The target is a 3-hydroxyacyl-ACP dehydratase from Bacteroidota, a type of enzyme used in fatty acid synthesis. Its binding site consists mostly of loops, with short stretches of helix and strand.

Target sequence: MLAGDFYIIETLEHDNAVIRCDISINADHAIFKGHFPDMPVVPGVCMMQIVKELLETALNCKLQLAKADQMKFLAVINPLETKTLQCALSYSVNENGDIITSAGLQNSTTSFFKFKGRFKND

The binder is a 117-residue nanobody, numbered sequentially rather than by an antibody scheme.

Starting sequence: EVQLVESGGGLVQPGGSLTLSCAASGFTIDGALLAWYRQAPGKKRELVAFILNEEFIYYMDSVKGRFTISRDNAKNSVYLQMNSLRAEDTAVYYCAALDLMYLTASWGQGTLVTVSS

Here is the predicted structure of the unmutated complex.
């Protein structure tokens, strides 16, 4: 669980299957050691875990990633330059109870990450 | 096996130009962060440039305006056009590919660039 350690949820709004979050990245986190020389980078696995945790928080459930249909890395997230992010998620529930999700991580000027996939209840 | 193979290094006079090439095999570069590093004798390896896409490119200050990084996804290759070369550009140049999911890096063996004054 990365929430409260790697990042902090500043705001979370959930309305009509749309979730909007402001989050702050902990730039001093041990994950950033020894990666890209002299430039910390948020790993894609952390971005995916953030998406999952925000969805779990908004839906008040435990989820498991069933399929990642699309993952696009559009820009690198350097937490020394980008301390806060906006996460926008939209979802629908199919006939099996699976959660079909689209998510993005961005700030006011840059889109960093886009995801489309399916989660299922634990 | 993942491989990156650099070519195009050599001896060049100050003010000259070289084009470095890096061909990838065993993986597609599409979606990867591609970089050129260099290491001069007795110095730490330093990042020269990277490219994710046409909208996300970085150059170190000392090479801005002289070097151009580019990628050709169809040829699975990354390039470094080096113009107006200086003695301080003398180094072994390394190609690197960074997987952004896990931040795992693949490295080439390096190609030597010597700028003799």

All structures and outcomes here are computed predictions, with no experimental check. Each mutant is made from and compared with the parent sequence, meaning the best design up to that point.

## F56I

The F56I mutant is predicted to fall far short of the parent sequence. In CDR2, Phe56 rests against the target's Ala75 and Val76. The mutant cannot be placed reliably on the target, so its contacts are unknown; branched isoleucine may be a poor substitute for the flat ring.

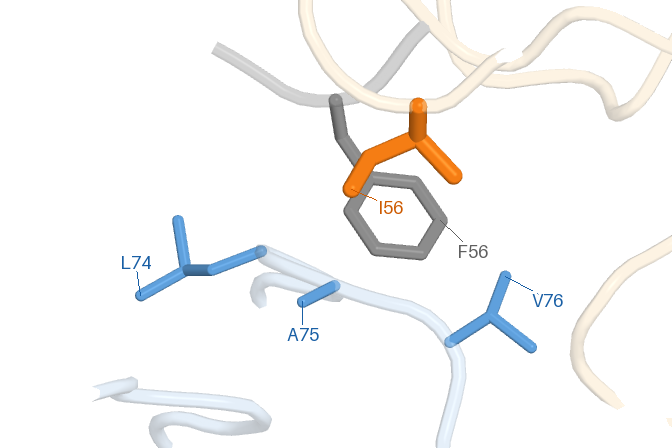
F56I, with the old side chain in gray, the new one in orange and target Leu74, Ala75 and Val76 in blue. Dashes in these pictures mark polar contacts in a single prediction; only those that persist from model to model count as bonds in the text.

## L100M

With L100M, the modelled complex strengthens. This CDR3 residue keeps its backbone hydrogen bond to target Gly44 and its packing against Phe73, while giving up Val76. Unbranched methionine may settle more easily against the ring. L100M is carried forward.

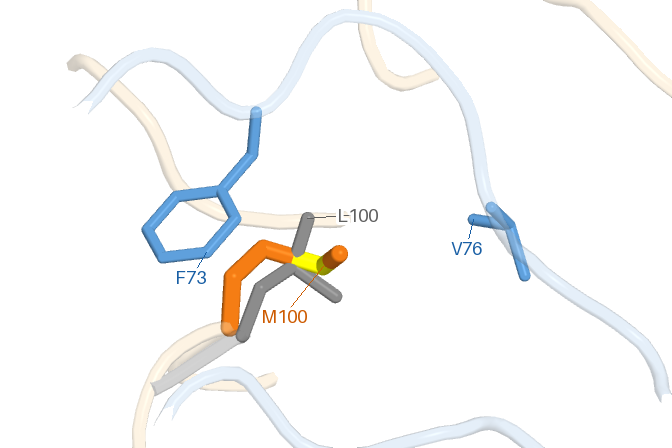
L100M beside target Phe73 and Val76.

## L98V

L98V is a predicted improvement. Both side chains at this CDR3 position meet target Phe36, and elsewhere the binder's Phe50 gains contact with target Val76. The shorter valine may let the nanobody sit more snugly. L98V joins the parent sequence.

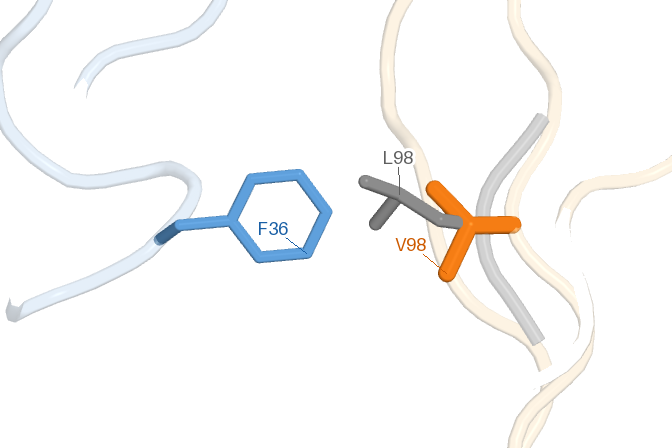
L98V beside target Phe36.

## Y58R and T104P

Against the target, the Y58R and T104P mutant is predicted to perform worse than the parent sequence. In CDR2, Tyr58 lies against target Met39, whereas arginine finds no lasting partner. In CDR3, Thr104 has no regular contact and proline only grazes target His35. Either lost packing or a stiffer loop could be responsible.

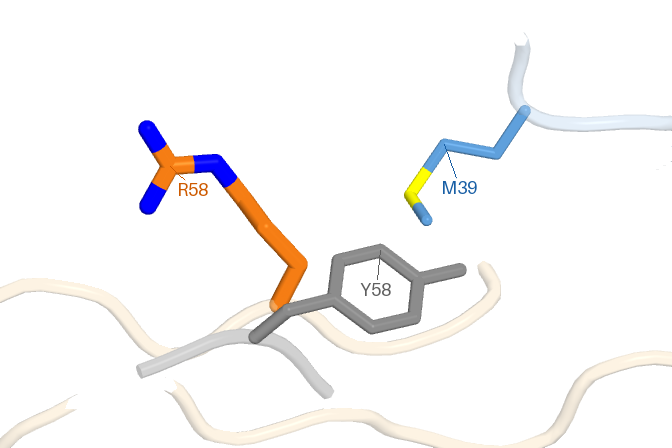
Y58R beside target Met39.

## M101H

With M101H in place, the binder is expected to bind far worse. Met101 in CDR3 forms backbone hydrogen bonds with target Gly44 and Val45 and nestles against both and Met71. The mutant has no dependable pose, which suggests that a rigid, polar ring suits this hydrophobic spot poorly.

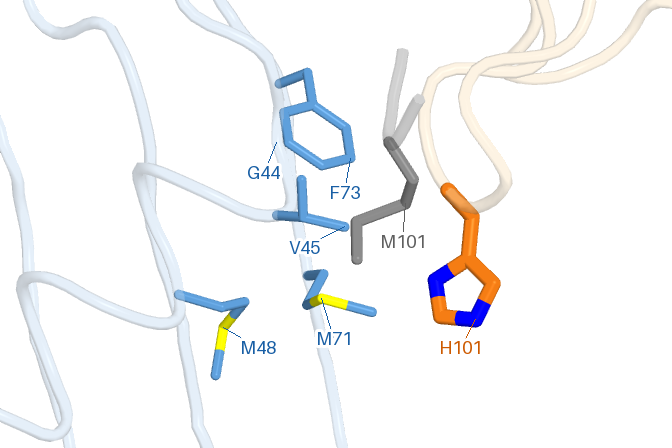
M101H laid onto the parent's pose, with target Gly44, Val45, Met48, Met71 and Phe73.

## F56M

F56M reads as a loss in predicted affinity. Methionine still reaches target Ala75 and Val76, but the binder's Leu52 loses contact with target Leu74. The phenylalanine ring may help organize the surrounding CDR2 packing.

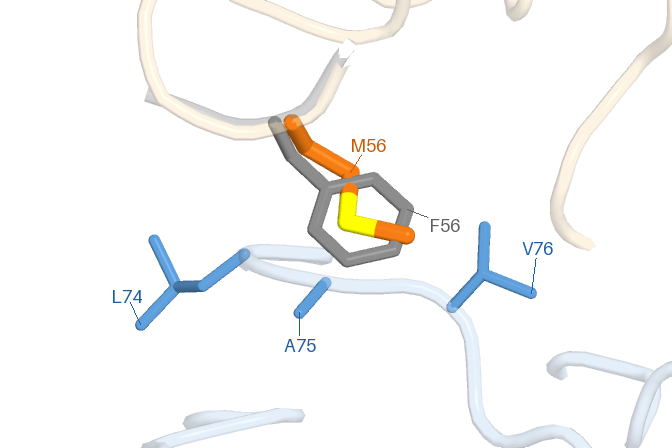
F56M beside target Leu74, Ala75 and Val76.

## L52I and M101N

The L52I and M101N mutant is computed to underperform the parent sequence by a wide margin. In the parent, Leu52 covers target Leu74 and Ala75, while Met101 holds Gly44, Val45 and Met71. No reliable pose emerges for the mutant. A polar residue at 101 is a plausible cause, but the two substitutions cannot be separated.

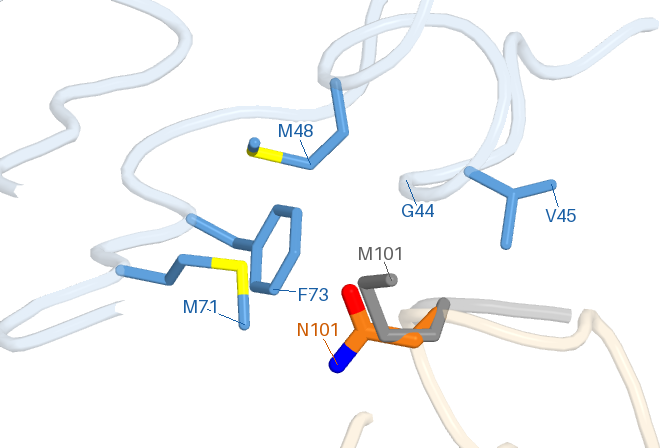
M101N laid onto the parent's pose, with target Gly44, Val45, Met48, Met71 and Phe73.

## M100Y

Owing to M100Y, the modelled complex weakens sharply. Tyrosine keeps the contacts with target Gly44 and Phe73 and adds Val41, Met47 and Val76. Meanwhile, target Phe36 trades the binder's framework Tyr37 for Leu47. The bulky ring may shift the whole nanobody, so touching more residues need not mean a better fit.

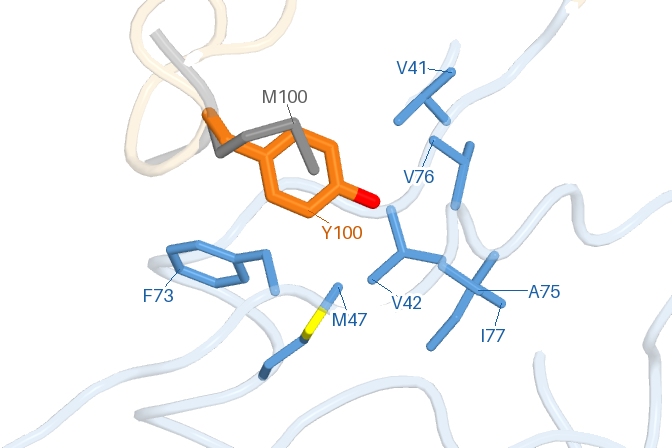
M100Y among target Val41, Val42, Met47, Phe73, Ala75, Val76 and Ile77.

## F50T

F50T is predicted to be a neutral change. Phe50 in CDR2 leans on target Met39 and Val76, while threonine only brushes Met39. The contacts do not explain why this loss is tolerated. The parent sequence keeps Phe50.

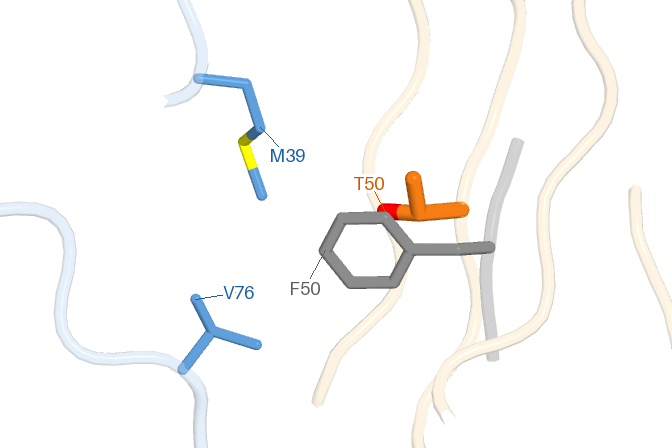
F50T beside target Met39 and Val76.

## M100L and L103Y

The M100L and L103Y mutant performs far worse than the parent sequence in the prediction. Leu100 keeps methionine's contacts. Like Leu103, Tyr103 meets target His35, Val41 and Pro43, and it adds Phe36 and a hydrogen bond to the Met39 backbone. The binder's Phe50, however, loses target Val76. Tyrosine may crowd the loop, but M100L also reverses an earlier gain, so both may contribute.

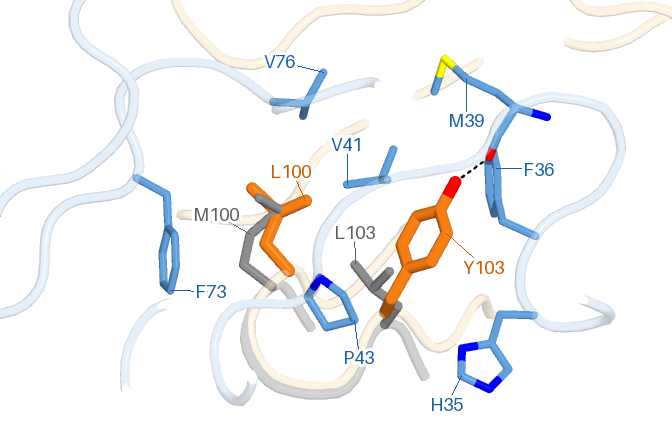
L103Y and M100L with target His35, Phe36, Met39, Val41, Pro43, Phe73 and Val76.

## F56L

With F56L in place, the binder is expected to bind much more weakly. Leucine retains contact with target Ala75 and Val76, yet the binder's Leu52 again parts from target Leu74. Together with isoleucine and methionine, this suggests that hydrophobicity alone cannot replace the ring.

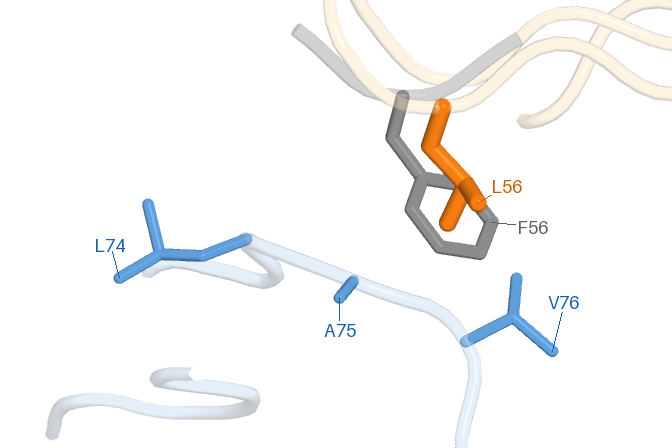
F56L beside target Leu74, Ala75 and Val76.

## L52V and Y58R

L52V with Y58R reads as a gain in predicted affinity. Val52 keeps target Leu74 but releases Ala75, and Arg58 gives up tyrosine's contact with Met39. The binder's Tyr37 moves from target Phe36 to Pro37. These contacts do not readily explain the gain, and neither substitution is tested alone. Both are carried forward.

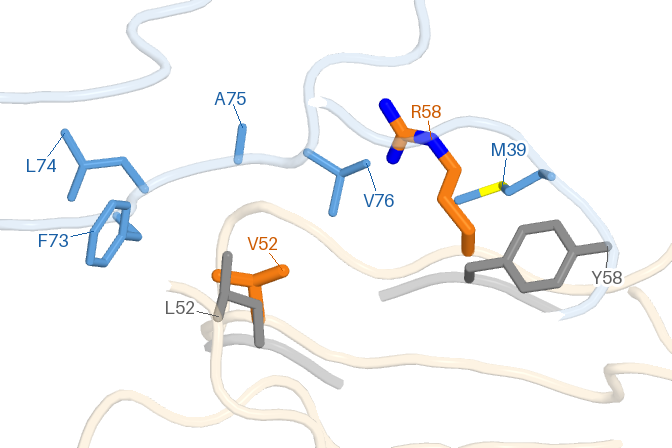
L52V and Y58R with target Met39, Phe73, Leu74, Ala75 and Val76.

## F50R

The F50R mutant is predicted to trail the parent sequence badly. Arginine stays against target Met39 but loses Val76. Elsewhere, the binder's Phe56, Met101 and Leu103 lose target Val76, Phe73 and His35, respectively, although Arg58 gains a salt bridge to target Glu81. A long, charged side chain here seems to disturb packing across the interface.

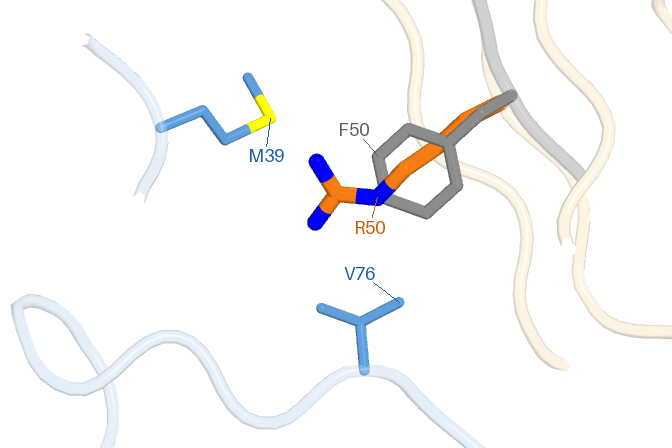
F50R beside target Met39 and Val76.

## M100R and M101L

With M100R and M101L, the computed complex weakens. Arg100 keeps the existing contacts and adds hydrogen bonds to the backbone of target Phe73 and Ala75, while Leu101 retains all of methionine's partners. The contacts show no cause; burying a charge or fitting a branched side chain could each carry a cost.

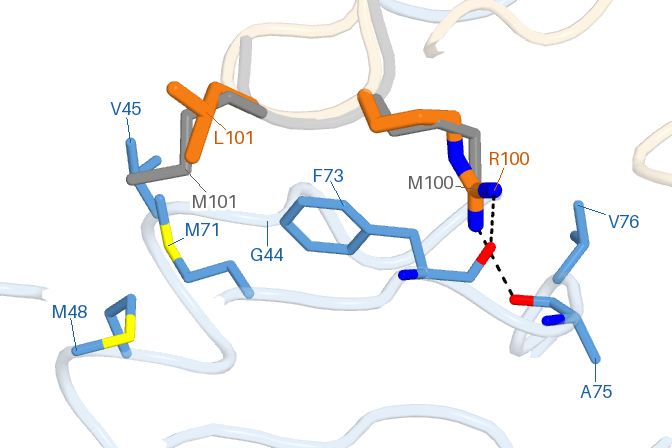
M100R and M101L with target Gly44, Val45, Met48, Met71, Phe73, Ala75 and Val76.

## M101E

M101E is a predicted setback. Glutamate preserves the backbone hydrogen bonds to target Gly44 and Val45 and still lies against Val45 and Phe73, but its packing with Gly44 and Met71 is gone. A carboxylate is probably costly to strip of water in such nonpolar surroundings.

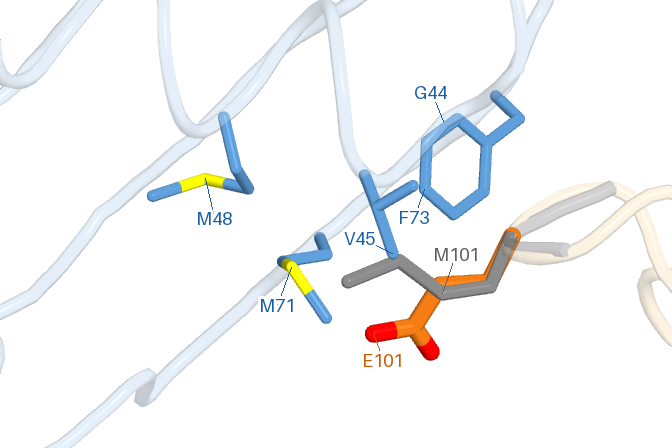
M101E with target Gly44, Val45, Met48, Met71 and Phe73.

## F50G

Against the target, the F50G mutant is modelled to perform far worse than the parent sequence. Glycine loses both target Met39 and Val76, and other binder residues rearrange: Leu47 picks up Met39, Leu33 and Met100 pick up Val76, and Leu33 and Tyr37 leave target Phe36 and Pro37. Removing the side chain may open a gap or loosen the backbone in a way that threonine does not.

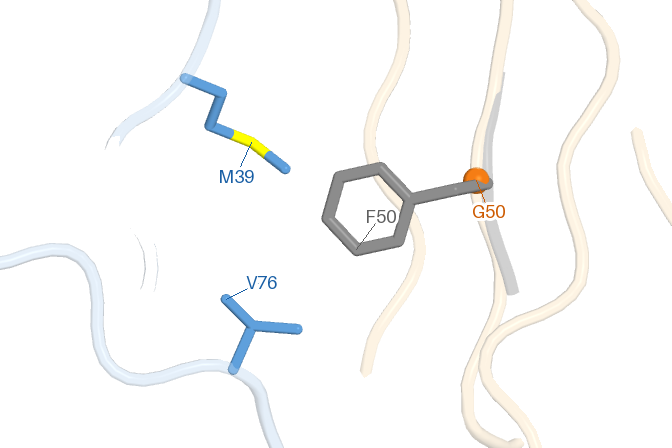
F50G beside target Met39 and Val76.

## N53L

With N53L in place, the binder is expected to bind worse. Asn53 in CDR2 hydrogen-bonds to the backbone of target Leu74, whereas leucine can only rest against that residue. This packing and a new salt bridge from the binder's Arg58 to target Glu81 apparently fail to compensate.

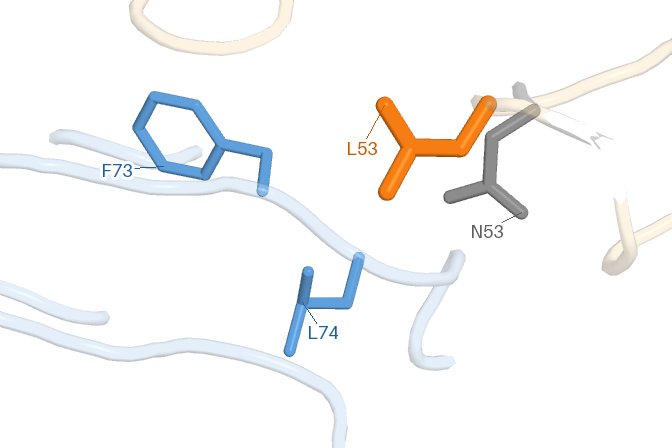
N53L beside target Phe73 and Leu74.

## F56D

F56D reads as a loss in computed affinity. Phe56 in this parent covers target Ala75, Val76 and Thr110. Aspartate keeps Ala75 and hydrogen-bonds to the Val76 backbone, and the binder's Arg58 pairs with target Glu81. However, Asn53 loses its bond to target Leu74, and Met101 loses target Phe73. The new polar contacts seem not to repay these losses.

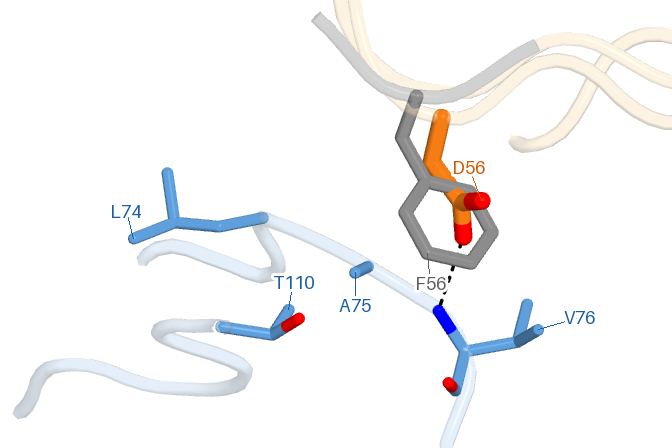
F56D with target Leu74, Ala75, Val76 and Thr110.

## The resulting design and what the target favors

The best design carries L52V, Y58R, L98V and L100M, and is predicted to be far better than the starting sequence, with a confidently modelled interface.

Final sequence: EVQLVESGGGLVQPGGSLTLSCAASGFTIDGALLAWYRQAPGKKRELVAFIVNEEFIRYMDSVKGRFTISRDNAKNSVYLQMNSLRAEDTAVYYCAAVDMMYLTASWGQGTLVTVSS

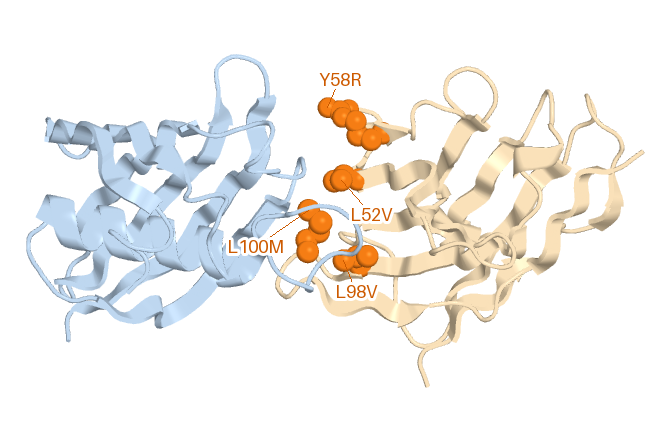
The whole final complex, with the target in pale blue, the binder in pale orange and side chains that differ from the start as orange spheres.

The predictions favor a largely hydrophobic interface, pinned by hydrogen bonds to the target's backbone. In CDR3, binder positions 100 and 101 bond through their main chain to the helical Gly44 and Val45 segment, and flexible, nonpolar methionine is the favored side chain at both, next to target Phe73 and Met71. Valine is preferred to leucine at 98, against target Phe36. Tyr102 covers target Val45, and Leu103 meets His35, Val41 and Pro43.

In CDR2, the predictions favor phenylalanine at 56 over target Ala75 and Val76, and asparagine at 53 to bond with the Leu74 backbone. Position 50 accepts phenylalanine or, in the one background tested, threonine. Val52 and Arg58 are supported only as a pair.

The substitutions to avoid are polar or charged residues at 101, tyrosine at 100, arginine or glycine at 50, leucine at 53, and loss of the ring at 56. Extra contacts and salt bridges are a poor guide on their own, since several mutants gain them and are still predicted to bind worse.